# Designing a minibinder for a Methylobacterium DUF6894 protein

The target is a DUF6894 domain-containing protein from Methylobacterium.

Target sequence: MRYFTDFITGTVLSRDGEGLEFCGQREACQSAAEALVEVANDTLRRKQTSPVGTDLADLYLEAQVRNEAGTVVFRAQLTVALDWPDTPAGQG

Starting binder: NKKKKIEKELELKAKNGIEISGDPTFEGFELIDDPKFIKKIFKKFYKVFYKDLERILEEFFPFLDEEDIKKIIEEFEKKYKKIIEELEEEIKKQ

In silico complex, binder last:
Amino acid sequence: MRYFTDFITGTVLSRDGEGLEFCGQREACQSAAEALVEVANDTLRRKQTSPVGTDLADLYLEAQVRNEAGTVVFRAQLTVALDWPDTPAGQG
Amino acid sequence: NKKKKIEKELELKAKNGIEISGDPTFEGFELIDDPKFIKKIFKKFYKVFYKDLERILEEFFPFLDEEDIKKIIEEFEKKYKKIIEELEEEIKKQ
């Protein structure tokens, strides 16, 4: 059976036009969730820009699995927050 | 919505200290109610993310010393263990 996995990274949608064949819906959804974790790690490794001194922007990622009918049958959402401490800097 | 309010309150409390969170959620068919599947994904998340966590913290927060980084990693591990324990209890109910 063919399933399509779309990724949403922040405000950017990456739509899967090809899809992949899976033995069933469970396998497609598991694959999408595993891929989401890998995308999250890759995204964090690429965000090596200096934090602007307040906090690391929230990382929001979502994977949506669509069947051949175009119906979303599974959604995996991941939020990663790496907040800079709000504690005031010590005195000089 | 009590669950959402509690989650937001926990995030606010964590901002007074150093906090790392990953919060995967799933919507859809029967798979979302399968704690064995959810546990597998959380284990993968922890394994992948924890492996690089020290490096990520050093790159994003160069002002943190080793003790600060250790505390952050310990809090991340503590949250992971709590989530896994809750999932294991749900698995026992099945």

Every structure and binding outcome here is a computed prediction, not a laboratory measurement.

## The binder's strand, helix and loops

Problem: What happens when the starting binder takes Asp23Thr in its third strand and Leu31Thr in a loop?

Solution: Predicted binding is about the same, so the start remains the running best. It has no reliable placement on the target, leaving no old contacts to compare. In the mutant, Thr23 grazes target Gln77, Leu78 and Thr79, while Thr31 brushes target Arg26.

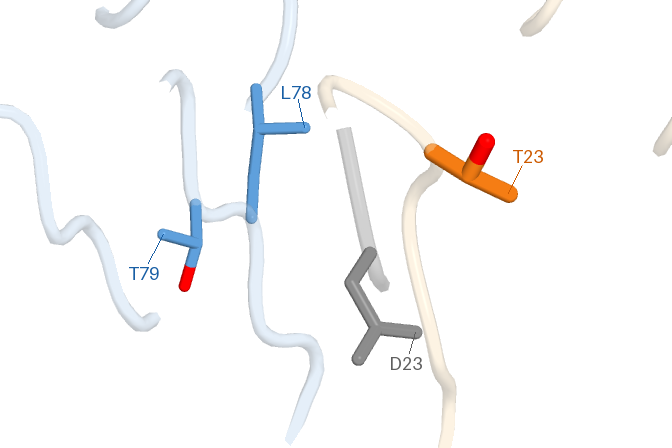
Asp23Thr near target Leu78 and Thr79, with the old side chain gray, the new one orange and target residues blue. The close-ups each come from a single predicted structure, whose polar contacts are dashed; the text goes by what most predictions agree on, which may be fewer bonds.

Problem: How does Leu31Met fare alongside Phe60Ala, at the end of the binder's helix?

Solution: The pair is expected to make little difference. One edit keeps a hydrophobic side chain and the other removes a ring, but the binder's position stays uncertain.

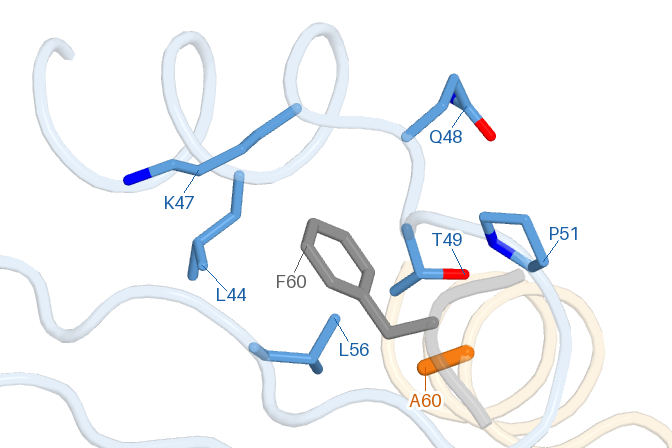
Phe60Ala with target residues including Leu44, Lys47 and Leu56.

Problem: What about Glu27Met in the strand, with Phe49Gln, Asp52Glu and Phe60Leu in the helix?

Solution: This mutant is expected to be a weaker binder. It loses two aromatic rings, but neither design docks convincingly, so contacts cannot explain the drop.

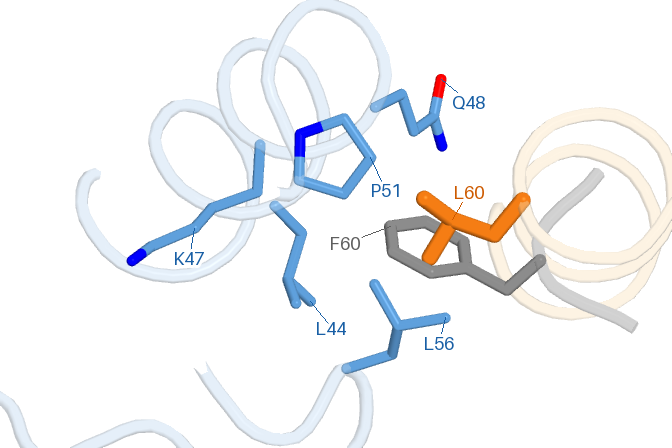
Phe60Leu with target residues including Leu44, Pro51 and Leu56.

Problem: What does Asp23Thr do together with the helix edits Lys44Asn, Phe49Leu and Ile56Leu?

Solution: The set is predicted to leave binding roughly unchanged. Positions 49 and 56 stay hydrophobic, two charges disappear, and no clear binding arrangement emerges.

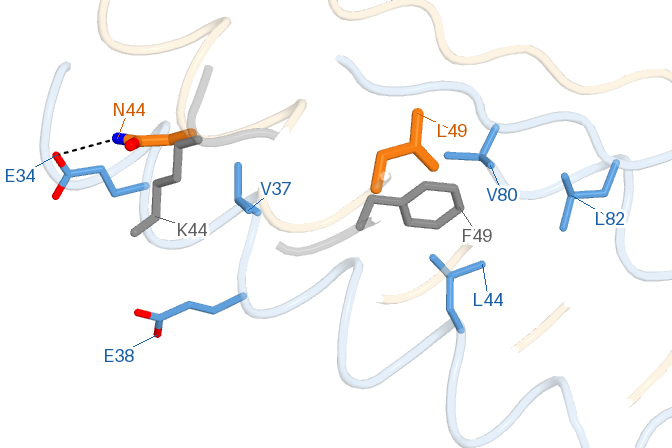
Lys44Asn and Phe49Leu with target residues including Glu34, Val37 and Val80.

Problem: And if Asp23Thr comes with Phe61Lys, in the loop after the helix?

Solution: This is expected neither to help nor to hurt. With a flexible, charged side chain replacing the ring, the binder still has no settled site.

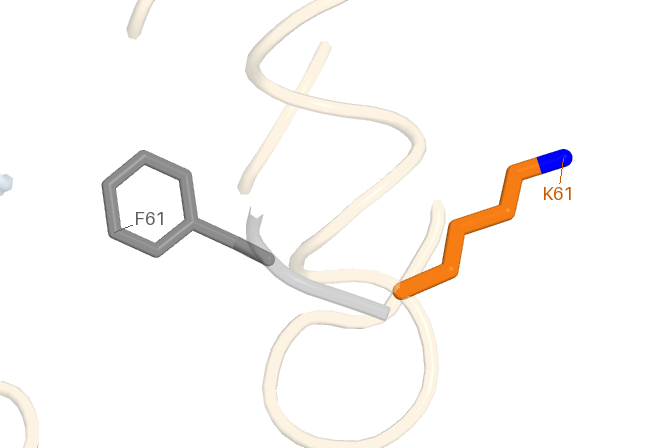
Phe61Lys, with the old binder overlaid on the new pose and no target residue close enough to draw.

Problem: How do Asp23Val and the loop edit Phe63Tyr compare with the running best?

Solution: Predicted binding stays about level. Valine generally suits strands, but Val23 only skims target Thr79, and Tyr63 makes no lasting contact with the target.

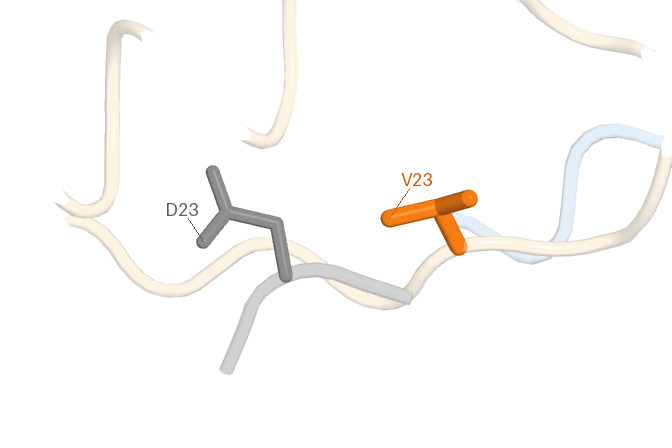
Asp23Val, with the old binder overlaid on the new pose and no target residue in range.

Problem: What follows from Phe26Tyr and Glu27Ile in the strand, plus Ile41Gln and Phe60Trp in the helix?

Solution: Together they are predicted to weaken binding. Making positions 26 and 41 more polar may spoil a hydrophobic surface, though there are no dependable contacts to check this against.

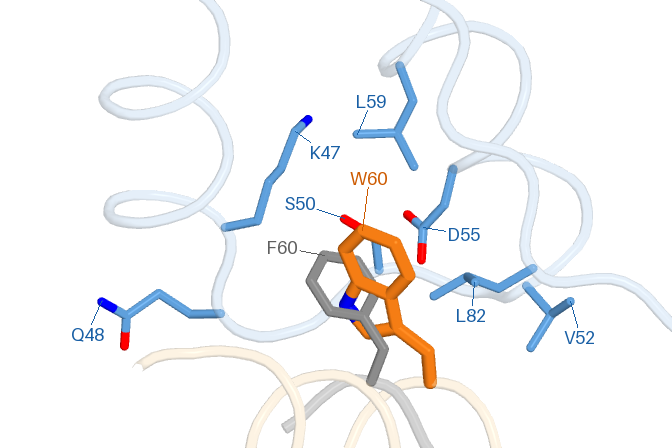
Phe60Trp with target residues including Lys47, Val52 and Leu82.

Problem: Where do Glu27Asp, the helix edits Phe37Gln and Phe49Ser, and Phe61Val leave the design?

Solution: They are expected to hurt, and the start is still the running best. Removing three phenylalanines plausibly leaves less surface to bury, but the docking is too uncertain to show a cause.

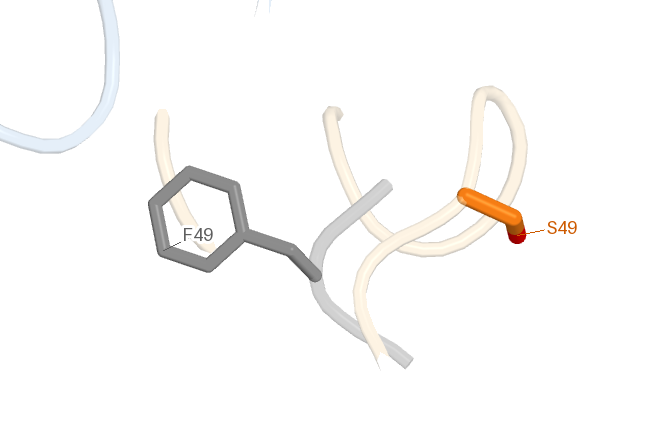
Phe49Ser, with the old binder overlaid on the new pose and no target residue nearby.

Problem: What if Glu27Asp is paired with Arg55Leu in the helix?

Solution: The pair is predicted to strengthen binding greatly, and this mutant becomes the running best. The binder now has a defined position, with its third strand running alongside a target strand. Asp27 makes a backbone hydrogen bond to target Arg75, rests against it and forms a salt bridge with it.

Leu55 only brushes target Arg45, but replacing arginine may remove a repulsion between two positive charges. The edits arrive together, so neither can take sole credit.

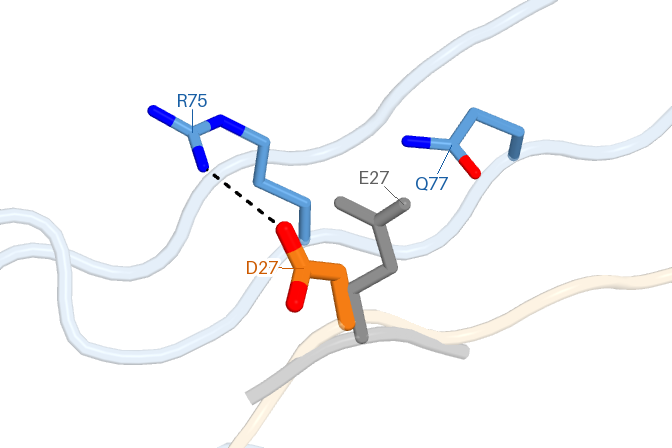
Glu27Asp beside target Arg75 and Gln77.

## Along the target's strand

Problem: How does the new running best respond to Phe26Met in the strand and Lys40Thr in the helix?

Solution: The edits are predicted to destabilize the complex severely. Before them, Phe26 lies against target Phe74 and Ala76, and Lys40 against target Gln30. Afterwards the binder cannot be placed reliably. Flexible methionine may be a poor substitute for a flat ring, although the shorter side chain at 40 could also matter.

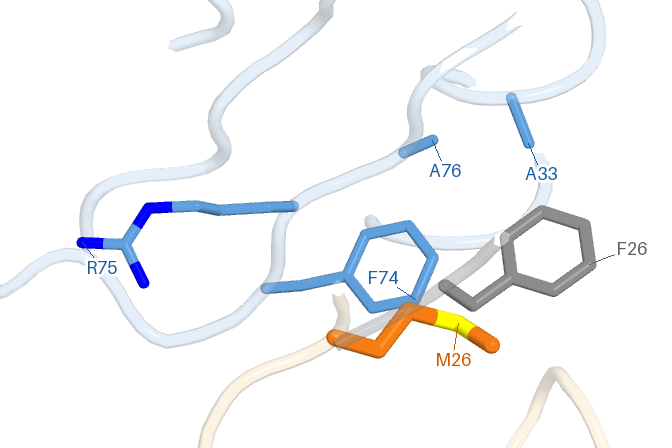
Phe26Met overlaid on the earlier pose, with target Ala33, Phe74, Arg75 and Ala76.

Problem: What comes of Leu10Phe in the second strand, with Glu19Arg, Gly22Ser and Asp23Gln in the third?

Solution: A much weaker binder is expected. Arg19 keeps the backbone hydrogen bond to target Asp83, but Gln23 loses the one to target Thr79, and binder Thr25 loses its bond to target Gln77. Ser22, like the glycine before it, makes only glancing contact.

Binder positions 10 and 13 leave target Trp84. New contacts from binder Phe61 and Leu64 to target Asp83 and Trp84, respectively, apparently cannot make up for the frayed strand pairing.

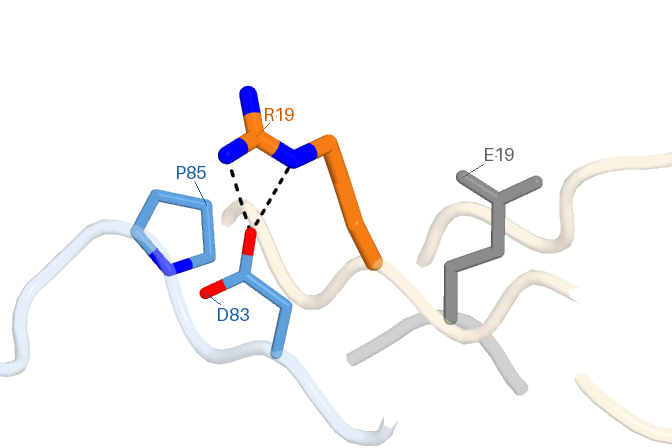
Glu19Arg near target Asp83 and Pro85.

Problem: What is the effect of Gly17Met, Ile18Arg and Ser21Tyr in the third strand, plus Lys40Asn?

Solution: They are expected to hurt badly, and the binder shifts. Arg18 loses isoleucine's packing against target Trp84, while Tyr21 trades a backbone bond to target Ala81 for contact with target Phe74. Position 17 moves from near target Trp84 to target Ala33, and Asn40 only grazes target Gln30. Binder Glu19 also loses its bond to target Asp83, suggesting that the strands have slipped out of alignment.

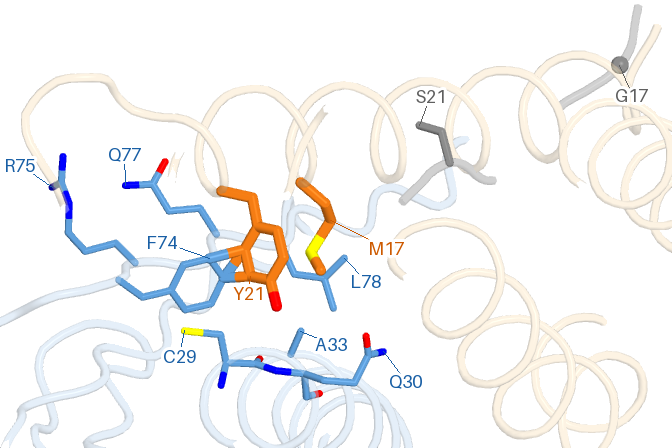
Ser21Tyr and Gly17Met, with the old binder overlaid on the new pose near target residues including Ala33 and Phe74.

Problem: How does the design fare with Phe26Ala and the loop edit Pro62Lys?

Solution: These edits are predicted to weaken binding sharply, and no trustworthy placement remains. Pro62 has only a faint contact with target Pro51 to lose, whereas alanine removes the ring that meets target Phe74 and Ala76. Along with the Phe26Met mutant, this points to Phe26 as an anchor, though it is never edited alone.

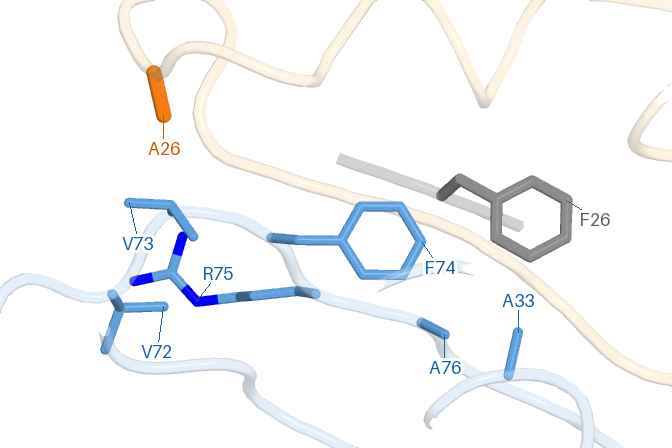
Phe26Ala overlaid on the earlier pose, with target residues including Ala33, Phe74 and Ala76.

Problem: What do Lys3Met, near the binder's N-terminus, and Lys13Val, in its second strand, do?

Solution: This mutant is expected to be a far weaker binder. Position 3 has no consistent target contact before or after. Lys13 lies against target Trp84, whereas Val13 scarcely reaches target Leu82. The binder shifts, and its Leu10, Glu19 and Ile20 lose their contacts with target Trp84, Asp83 and Leu82, respectively. Lysine's long carbon chain may support this particular pose in a way that short, branched valine cannot.

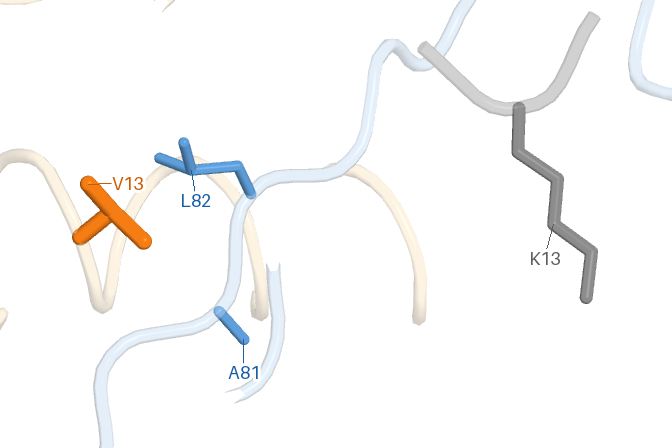
Lys13Val, with the old binder overlaid on the new pose near target Ala81 and Leu82.

## The helix face and the ends of the strand

Problem: What results from combining Asp23Thr, Asp27Glu and Leu31Thr with Asp52Phe in the helix?

Solution: The combination is predicted to stabilize the complex, and all four edits enter the running best. Position 52 gives up a salt bridge with target Arg45 and instead sets a ring against target Leu44, Lys47 and Leu56. Thr23 and Glu27 keep the backbone bonds to target Thr79 and Arg75, though the salt bridge at 27 goes. Position 31 moves from target Arg26 to Gln25.

As the pose shifts, binder Phe26 and Phe37 gain contact with target Ala33, while binder Leu10 and Lys13 release target Trp84. Burying a ring among leucines is a plausible source of the gain, but no mutant isolates it. The return to Glu27 also shows that aspartate is not required there in this design.

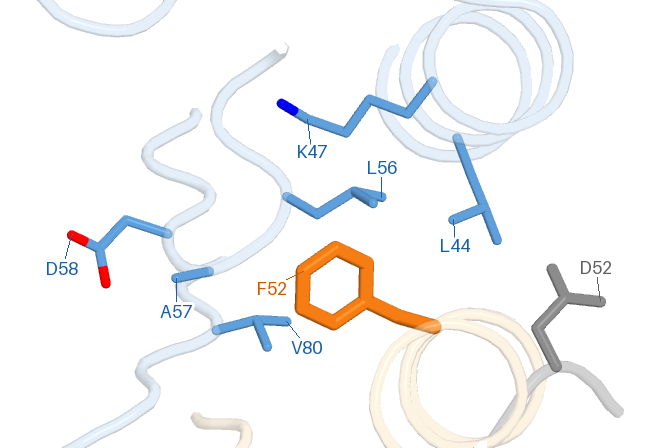
Asp52Phe, with the old binder overlaid on the new pose near target residues including Leu44, Lys47 and Leu56.

Problem: What happens with Glu19Asp in the strand and Phe29Leu in the following loop?

Solution: The pair is expected to hurt greatly and is not kept. Glu19 makes a backbone bond to target Asp83 despite their like charges, whereas Asp19 merely brushes target Pro85. Position 29 swaps a faint contact with target Val73 for one with target Phe74.

The binder shifts, losing the backbone bonds from its Ser21 and Thr23 to target Ala81 and Thr79. Aspartate's poorer fit in strands may loosen the pairing, although the lost ring at 29 could contribute.

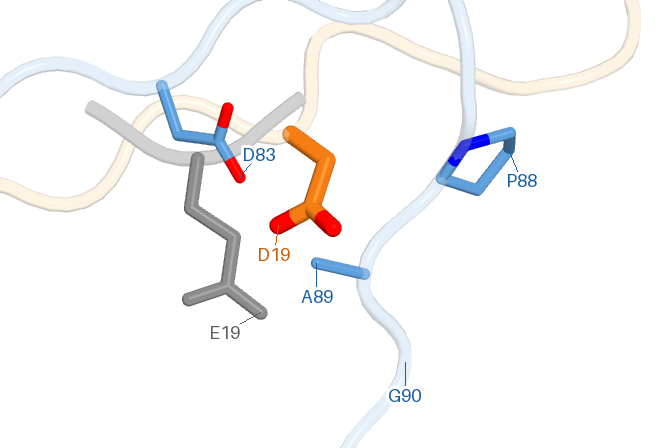
Glu19Asp with target Asp83, Pro88, Ala89 and Gly90.

## The whole interface

The best design overall differs from the start by Asp23Thr, Leu31Thr, Asp52Phe and Arg55Leu. Its interface is modelled with confidence, and it is expected to be a far stronger binder than the start.

Final binder: NKKKKIEKELELKAKNGIEISGTPTFEGFETIDDPKFIKKIFKKFYKVFYKFLELILEEFFPFLDEEDIKKIIEEFEKKYKKIIEELEEEIKKQ

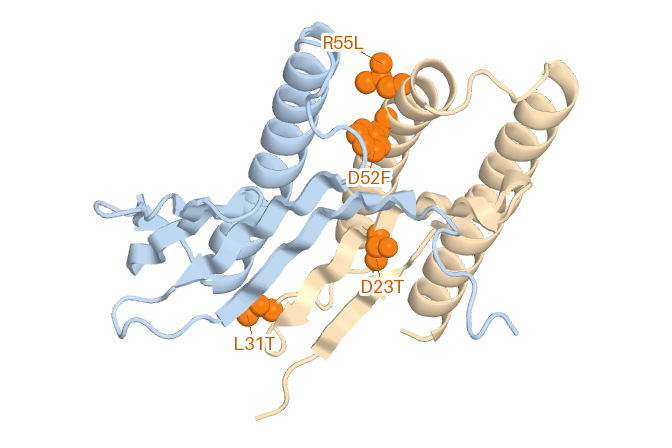
The final complex, with the target pale blue, the binder pale orange and side chains that differ from the start as orange spheres.

The predictions favor a binder that pairs a strand with the target's. Binder positions 19, 21, 23, 25 and 27 make backbone hydrogen bonds to target Asp83, Ala81, Thr79, Gln77 and Arg75, so their side chains should be compatible with a strand. Hydrophobic neighbors add packing: binder Ile18 on target Trp84, Ile20 on target Leu82, and the Phe26 ring on target Ala33, Phe74 and Ala76.

They also favor a hydrophobic helix face. Binder Phe37 and Ile41 cover target Ala33, Phe45 and Phe49 meet target Leu78 and Val80, and Phe52 and Leu55 sit against target Leu44 and Leu56. Binder Ile56, Phe60 and Phe61 gather around target Leu82, while positively charged Lys40 and Lys44 form salt bridges with target Glu34.

Judging from edits made in combination, the predictions disfavor replacing Phe26, putting polar residues at binder positions 37, 41 or 49, and any change that pulls the paired strands out of alignment.